A nanobody against a DUF6970 domain

The nanobody covered one face of a helix near the start of its target, together with flanking loops and a strand near the far end of the chain. This surface mixed hydrophobic side chains with arginines and lysines. The target was a DUF6970 domain-containing protein from Bacteroidota, possibly a single domain of it.

Target sequence: MLESDTTARPQWLKQRIATVLAERKRNPITRILRYTYGGQTVYYISAPCCDQYSNVFDTKGKLICQPDGGITGKGDGKCPDFDKNKTNEKLVWQDPR

Starting nanobody: QVQLVESGGGLVQAGGSLRLSCAASGRTSSIFSMGWFRQAPGKERDIVAAILIPSGRIYYADSVKGRFTISRDNAKNTVYLQMNSLKPEDTAVYYCNALVDSDDDNDLYVSWGQGTQVTVSS

Here is the predicted structure of the unmutated complex.
Amino acid sequence: MLESDTTARPQWLKQRIATVLAERKRNPITRILRYTYGGQTVYYISAPCCDQYSNVFDTKGKLICQPDGGITGKGDGKCPDFDKNKTNEKLVWQDPR
Amino acid sequence: QVQLVESGGGLVQAGGSLRLSCAASGRTSSIFSMGWFRQAPGKERDIVAAILIPSGRIYYADSVKGRFTISRDNAKNTVYLQMNSLKPEDTAVYYCNALVDSDDDNDLYVSWGQGTQVTVSS
């Protein structure tokens, strides 16, 4: 039996995109980027507004950290090296509205 | 590539109904969402409704809930927008879209139809 192709983006990510589109357009618009970080593929989703946090998820949709945003702009402090150590940046999706 | 063709727009009096159709062709197995947006003159293009494929989960803009219904013909890769109780503020160009996830790592993209005019007169 052939192994199934697993290069498709995770279903949780596509469901998140549909949810974003069902809501009023954000300012700034929602962006989703993919990176390599800590030897794994991660998805960065921009903050929905204001003092809120951006989020970095693993491929299963588990929150790893919030690298920026919040009142200080410095995120949750769990990945202070994210900007330095992220590689292989790719824009996955941007709200087209 | 995915091509989208809308139909069903037109002129209708307030309180009336229209049904829009959007047929997808091409690489339709890559579509993970289809939906409707609208753009009135001087306004931004805004969501009306969307349906996630294959789950069937549906989203509506608050302004159309209870009046509009999105549905999908699973066999034909066609989505419909039933628009009831139409109001003059529903006047807009209605665009079908498809969210496409190709097999390539970087190819989540949006395909748009050409748009169909809906005009609701008082």

All structures and outcomes here were predicted by a structural model and remain plausible but untested. Residues are numbered sequentially along each chain, without an antibody numbering scheme. Each candidate carried edits to the baseline, meaning the best binder so far.

The first candidate carried F32V in CDR1, where the phenylalanine lay against target K14. The edit was predicted to be harmful and was dropped. No reliable binding arrangement emerged, perhaps because valine was too short to cover the lysine's hydrocarbon stem.

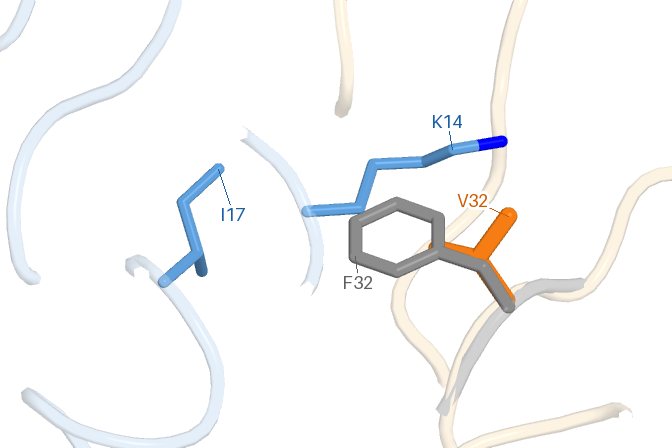
F32V near target K14 and I17, with the old side chain in gray, the new one in orange and target residues in blue. These views use one predicted model apiece and draw its polar contacts as dashes; the text follows the consensus of the predictions, so the two can differ.

L99W+S102D+D105N+N106E changed CDR3. Binder L99 had rested on target L21, S102 and D105 had made backbone hydrogen bonds with target R9, and N106 had grazed target R9, R34 and K90. Predicted to stabilize the complex, this combination became the baseline. The binder shifted, with W99 against target L21, W93 and P96, while E106 made a backbone hydrogen bond with target R9 and a salt bridge with K90. Binder D102 and N105 touched little. An acid reaching this basic patch may have helped, though the comparison could not single out any edit.

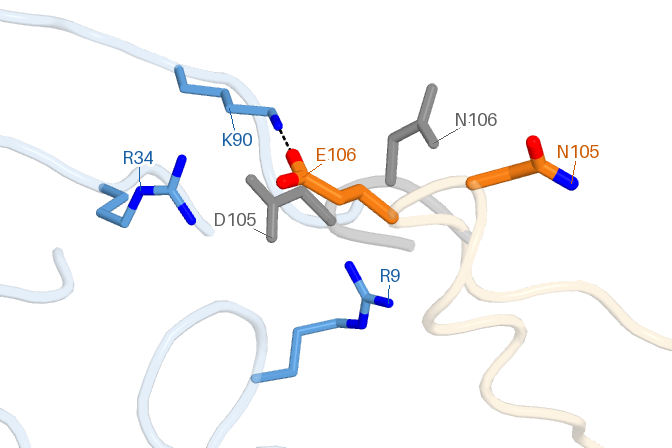
N106E and D105N with target R9, R34 and K90.

F32V was tried again on this baseline, where the ring contacted target K14 and A18. It was predicted to be very harmful, and the binder could not be placed with confidence. A small branched side chain probably could not replace a broad ring on the helix.

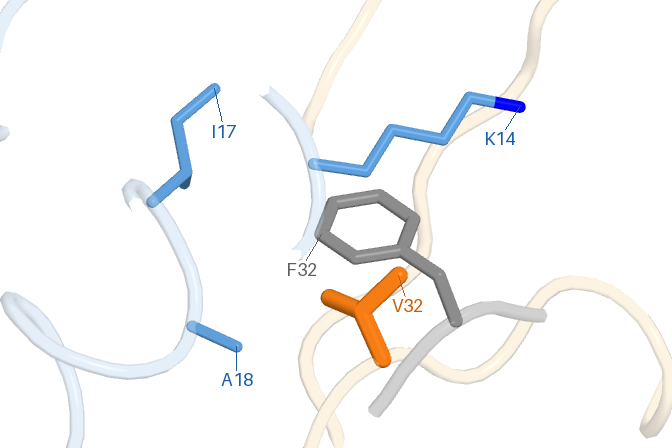
F32V with target K14, I17 and A18.

D101Y replaced a CDR3 aspartate that formed salt bridges with target R9 and K14. The prediction was a strongly destabilized complex, with no dependable arrangement. Tyrosine is bulky and neutral, so it presumably left those positive charges without their partner.

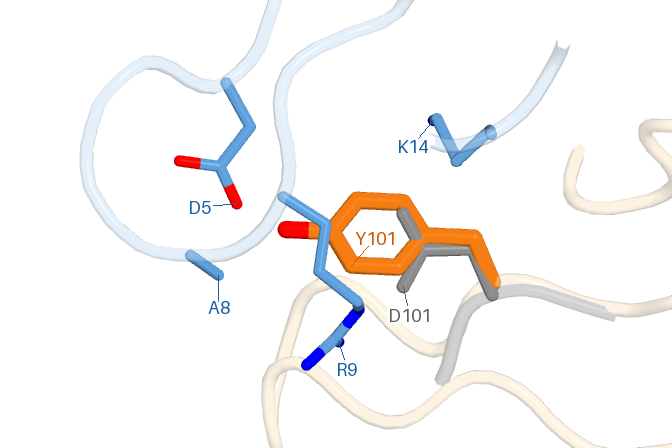
D101Y with target D5, A8, R9 and K14.

D101V put a small hydrophobic residue in place of the same salt-bridging aspartate. This too was predicted to do great harm, and no convincing complex formed. Since valine is compact, tyrosine's bulk was unlikely to be the whole explanation.

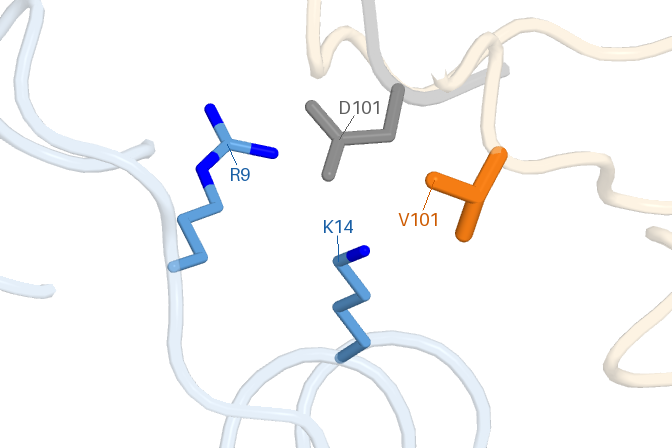
D101V beside target R9 and K14.

In CDR2, S55D changed a serine that only brushed target Q15. The edit was predicted to destabilize the complex and left the binder's position uncertain. So faint an original contact did not explain the loss.

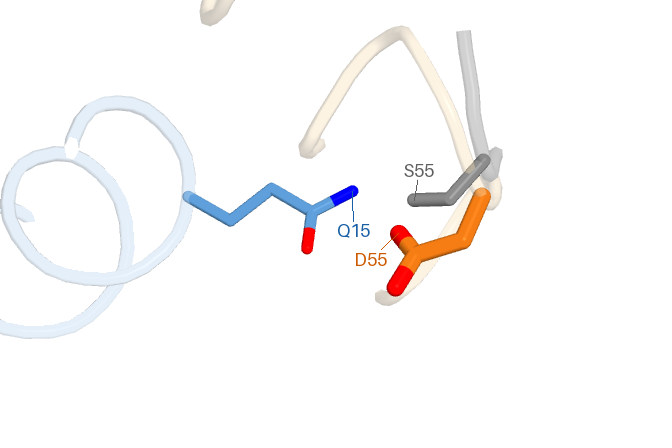
S55D beside target Q15.

D107M replaced a CDR3 aspartate in marginal contact with target R9. It was predicted to be very helpful and was carried forward. The methionine only skimmed target R9, K90, L91 and V92, but the binder moved. Its framework residues F37 and I47 met target R97 and L21 respectively, and its E44 paired with target K25, while hydrogen bonds to target Q15 and T19 were lost. The gain may have come from this reseating, or from relieving repulsion within a very acidic loop.

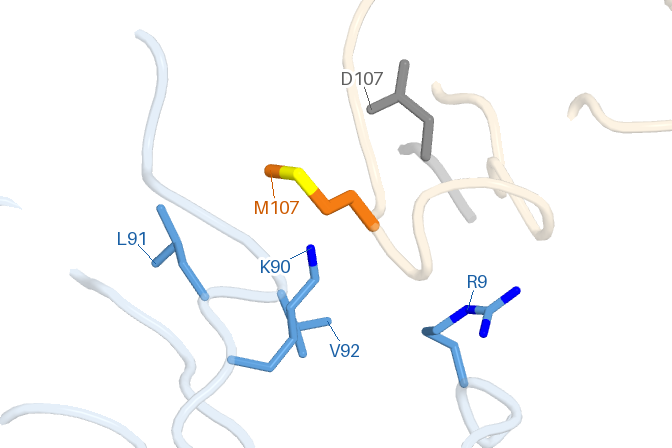
D107M with target R9, K90, L91 and V92.

Next door, L108Y altered a leucine that nestled among target R9, K14, V92 and W93 and hydrogen-bonded to V92, backbone to backbone. Severe destabilization was predicted, with no trustworthy placement. The larger ring probably did not fit the space and may have disrupted the backbone pairing.

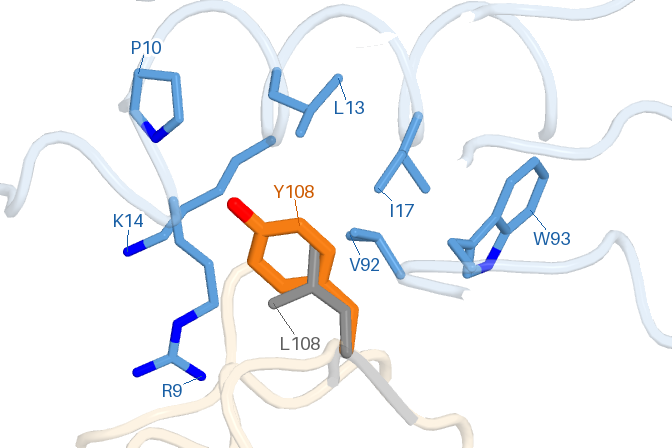
L108Y among target R9, L13, K14, I17, V92 and W93.

E106N restored the starting residue where glutamate now made a hydrogen bond to target T7 and a salt bridge with R34. The reversal was predicted to be very harmful. No clear binding mode remained, suggesting that this baseline depended on glutamate's charge, its reach or both.

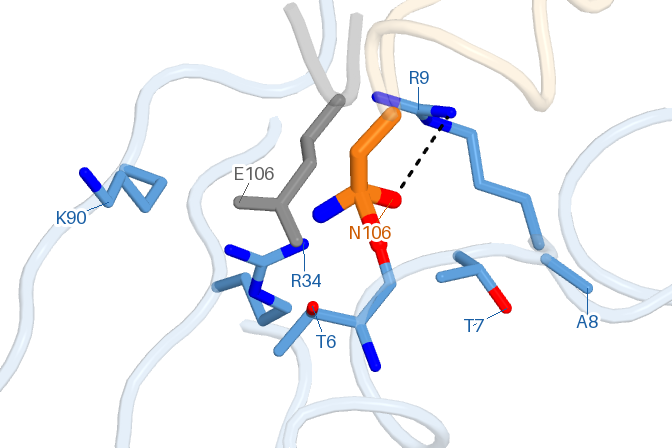
E106N with target T7, R9, R34 and K90.

F32V+L52F+E106F+V110L spanned all three CDRs. On the target, binder F32 had touched K14, binder L52 had touched Q15 and A18, binder E106 had engaged T7 and R34, and binder V110 had met P96. Together the edits were predicted to destabilize the complex greatly, and its geometry was unresolved. Earlier candidates made the loss of F32 and E106 plausible causes, but the blame could not be divided.

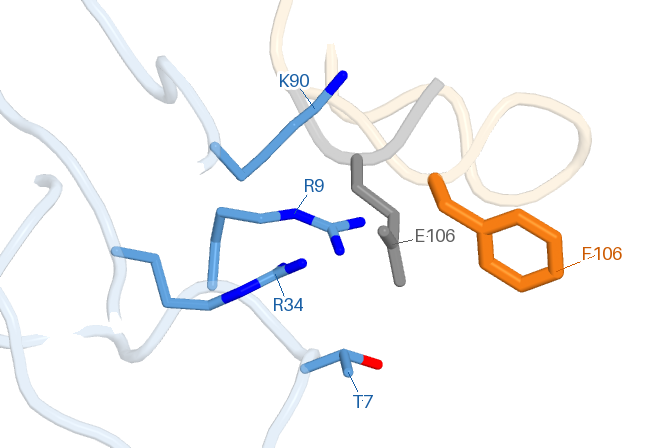
E106F with target T7, R9, R34 and K90.

W99L returned another CDR3 position to its starting residue, removing a tryptophan that lay on target L21, W93 and P96. This edit was predicted to be helpful and joined the baseline. Leucine settled on target A18 and L21, and binder L108 gained contact with target L13 and I17, although some contacts elsewhere lapsed. The smaller side chain may have let the loop fit the helix better. Tryptophan had arrived in a favorable combination, yet was the poorer choice when tested alone in this setting.

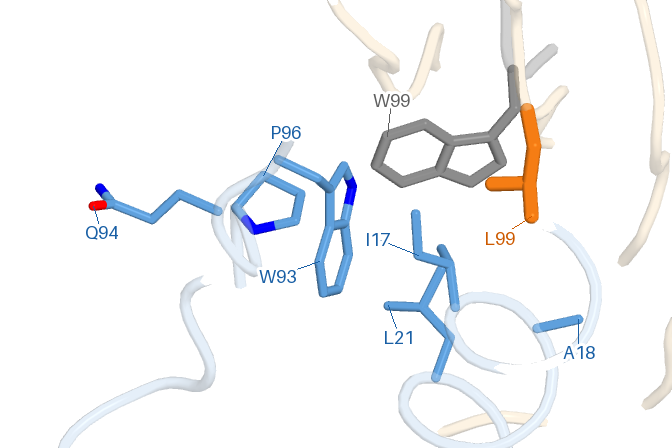
W99L with target I17, A18, L21, W93 and P96.

L52H+Y59D+D101P+Y109W changed CDR2 and CDR3. Binder Y59 had hydrogen-bonded to target T19, and D101 had paired with target R9 and K14. Binder L52 had lightly touched target Q15 and A18, as binder Y109 had target W93. The set was predicted to be highly harmful and gave no credible placement. Losing D101 could have been enough, though the other edits may have contributed.

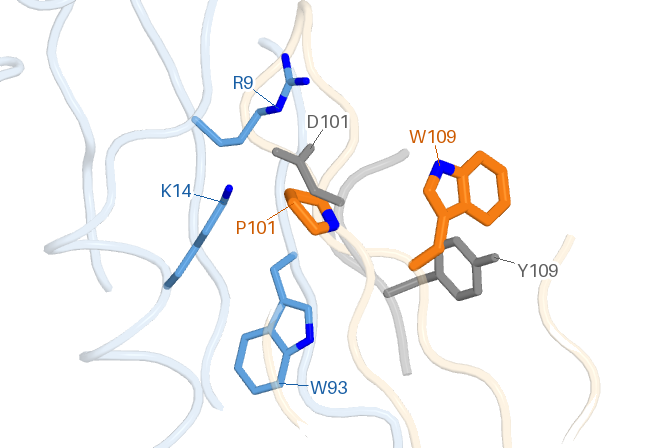
D101P and Y109W with target R9, K14 and W93.

L52I+L99F+D101N+E106D made chemically closer substitutions. Binder L52 had skimmed the helix, L99 had rested on target A18 and L21, and the acids had formed salt bridges, D101 with target R9 and K14 and E106 with target R34. A large destabilization was predicted, again without a settled arrangement. Neutralizing one acid and shortening the other may have undone the charge pairing, but neither edit was tested alone.

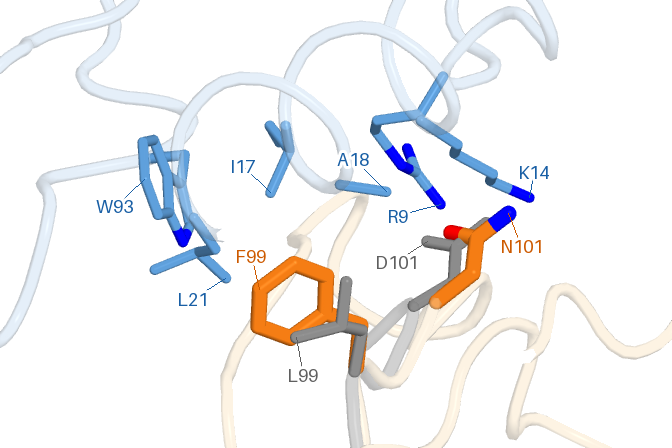
L99F and D101N with target R9, K14, A18 and L21.

D101E lengthened the acid facing target R9 and K14 by one methylene group. It was predicted to be very harmful. Glutamate kept the salt bridges and added a hydrogen bond to the backbone of target R9, but no longer packed against K14, and binder L108 lost touch with target L13. Charge alone was apparently insufficient, and aspartate's shorter reach probably mattered too.

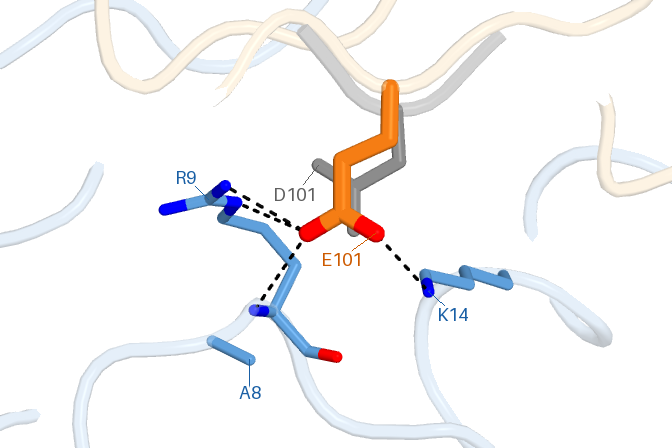
D101E with target A8, R9 and K14.

P54S replaced a CDR2 proline that had no lasting contact with the target. The edit was predicted to stabilize the complex and was kept. Serine barely reached target Q11, but binder F32 spread onto target Q15 and A18, and binder L99 onto target I17, while binder L108 lost packing against target L13 and V92. Removing proline's backbone constraint may have let nearby residues settle onto the helix.

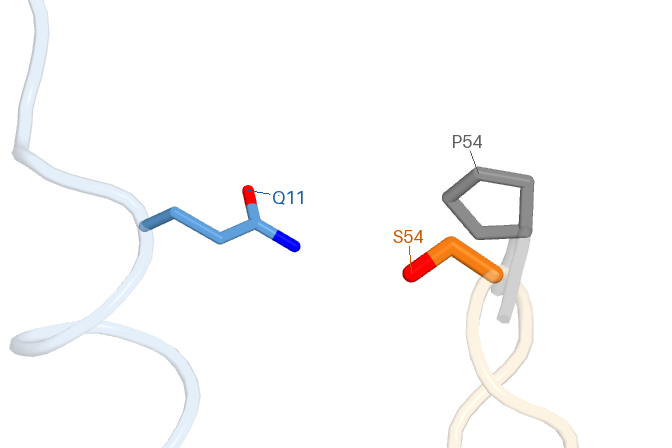
P54S beside target Q11.

D102W exchanged a CDR3 aspartate that just grazed target R9 for a large aromatic residue. The predicted effect was strongly harmful. Tryptophan found no steady partner, and the binder shifted. Despite some new contacts, its F32 left target Q15 and A18, and its D103 lost a salt bridge with target R9. The aspartate may have mattered through loop shape or overall charge.

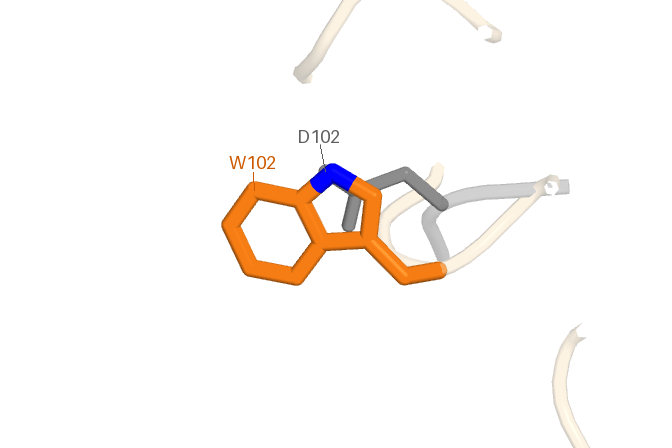
D102W, with no target residue near enough to be drawn.

L52F, this time alone, enlarged a CDR2 leucine resting on target A18. It was predicted to be harmful, so leucine stayed. Phenylalanine still touched A18, and some packing was gained elsewhere, but binder F32 lost target Q15 and A18, and binder Y59 lost its hydrogen bond to target T19. The ring may have crowded its neighbors along the helix.

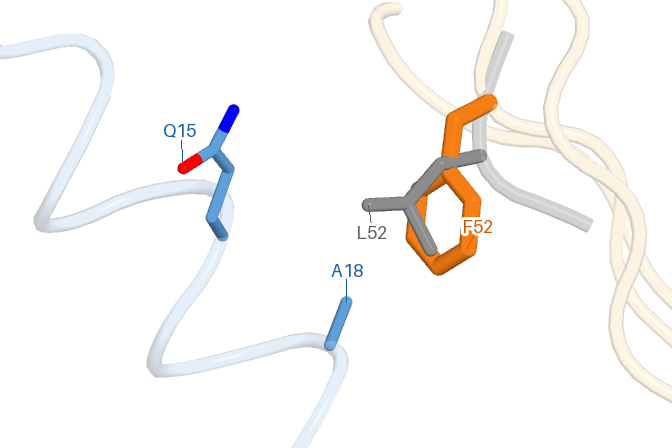
L52F beside target Q15 and A18.

The best design overall was therefore the baseline established by P54S. It differed from the start by P54S+S102D+D105N+N106E+D107M and was predicted to form a far more stable complex, with a confidently modelled interface.

Final nanobody: QVQLVESGGGLVQAGGSLRLSCAASGRTSSIFSMGWFRQAPGKERDIVAAILISSGRIYYADSVKGRFTISRDNAKNTVYLQMNSLKPEDTAVYYCNALVDDDDNEMLYVSWGQGTQVTVSS

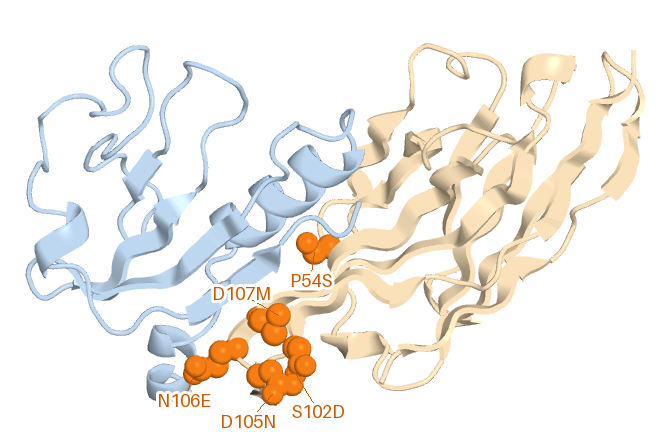
The whole final complex, with the target in pale blue, the binder in pale orange and side chains that differ from the start as orange spheres.

The predictions favored a binder with well-placed acids around a closely fitted hydrophobic center. Aspartate at binder position 101 paired with target R9 and K14, and glutamate at 106 with target R34, while binder D103 also engaged target R9. The center favored phenylalanine at 32 and leucines at 52 and 99 along the helix, with leucine at 108 between helix and strand, its backbone bonded to target V92. Binder F37, I47, Y59 and V110 completed the surface, though none was tested alone. At the margins, methionine at 107 and serine at 54 were preferred despite modest direct contact. The predictions argued against shrinking binder F32, putting aromatic rings in place of those leucines or D102, adding an acid at 55, neutralizing E106, or replacing D101, even with glutamate.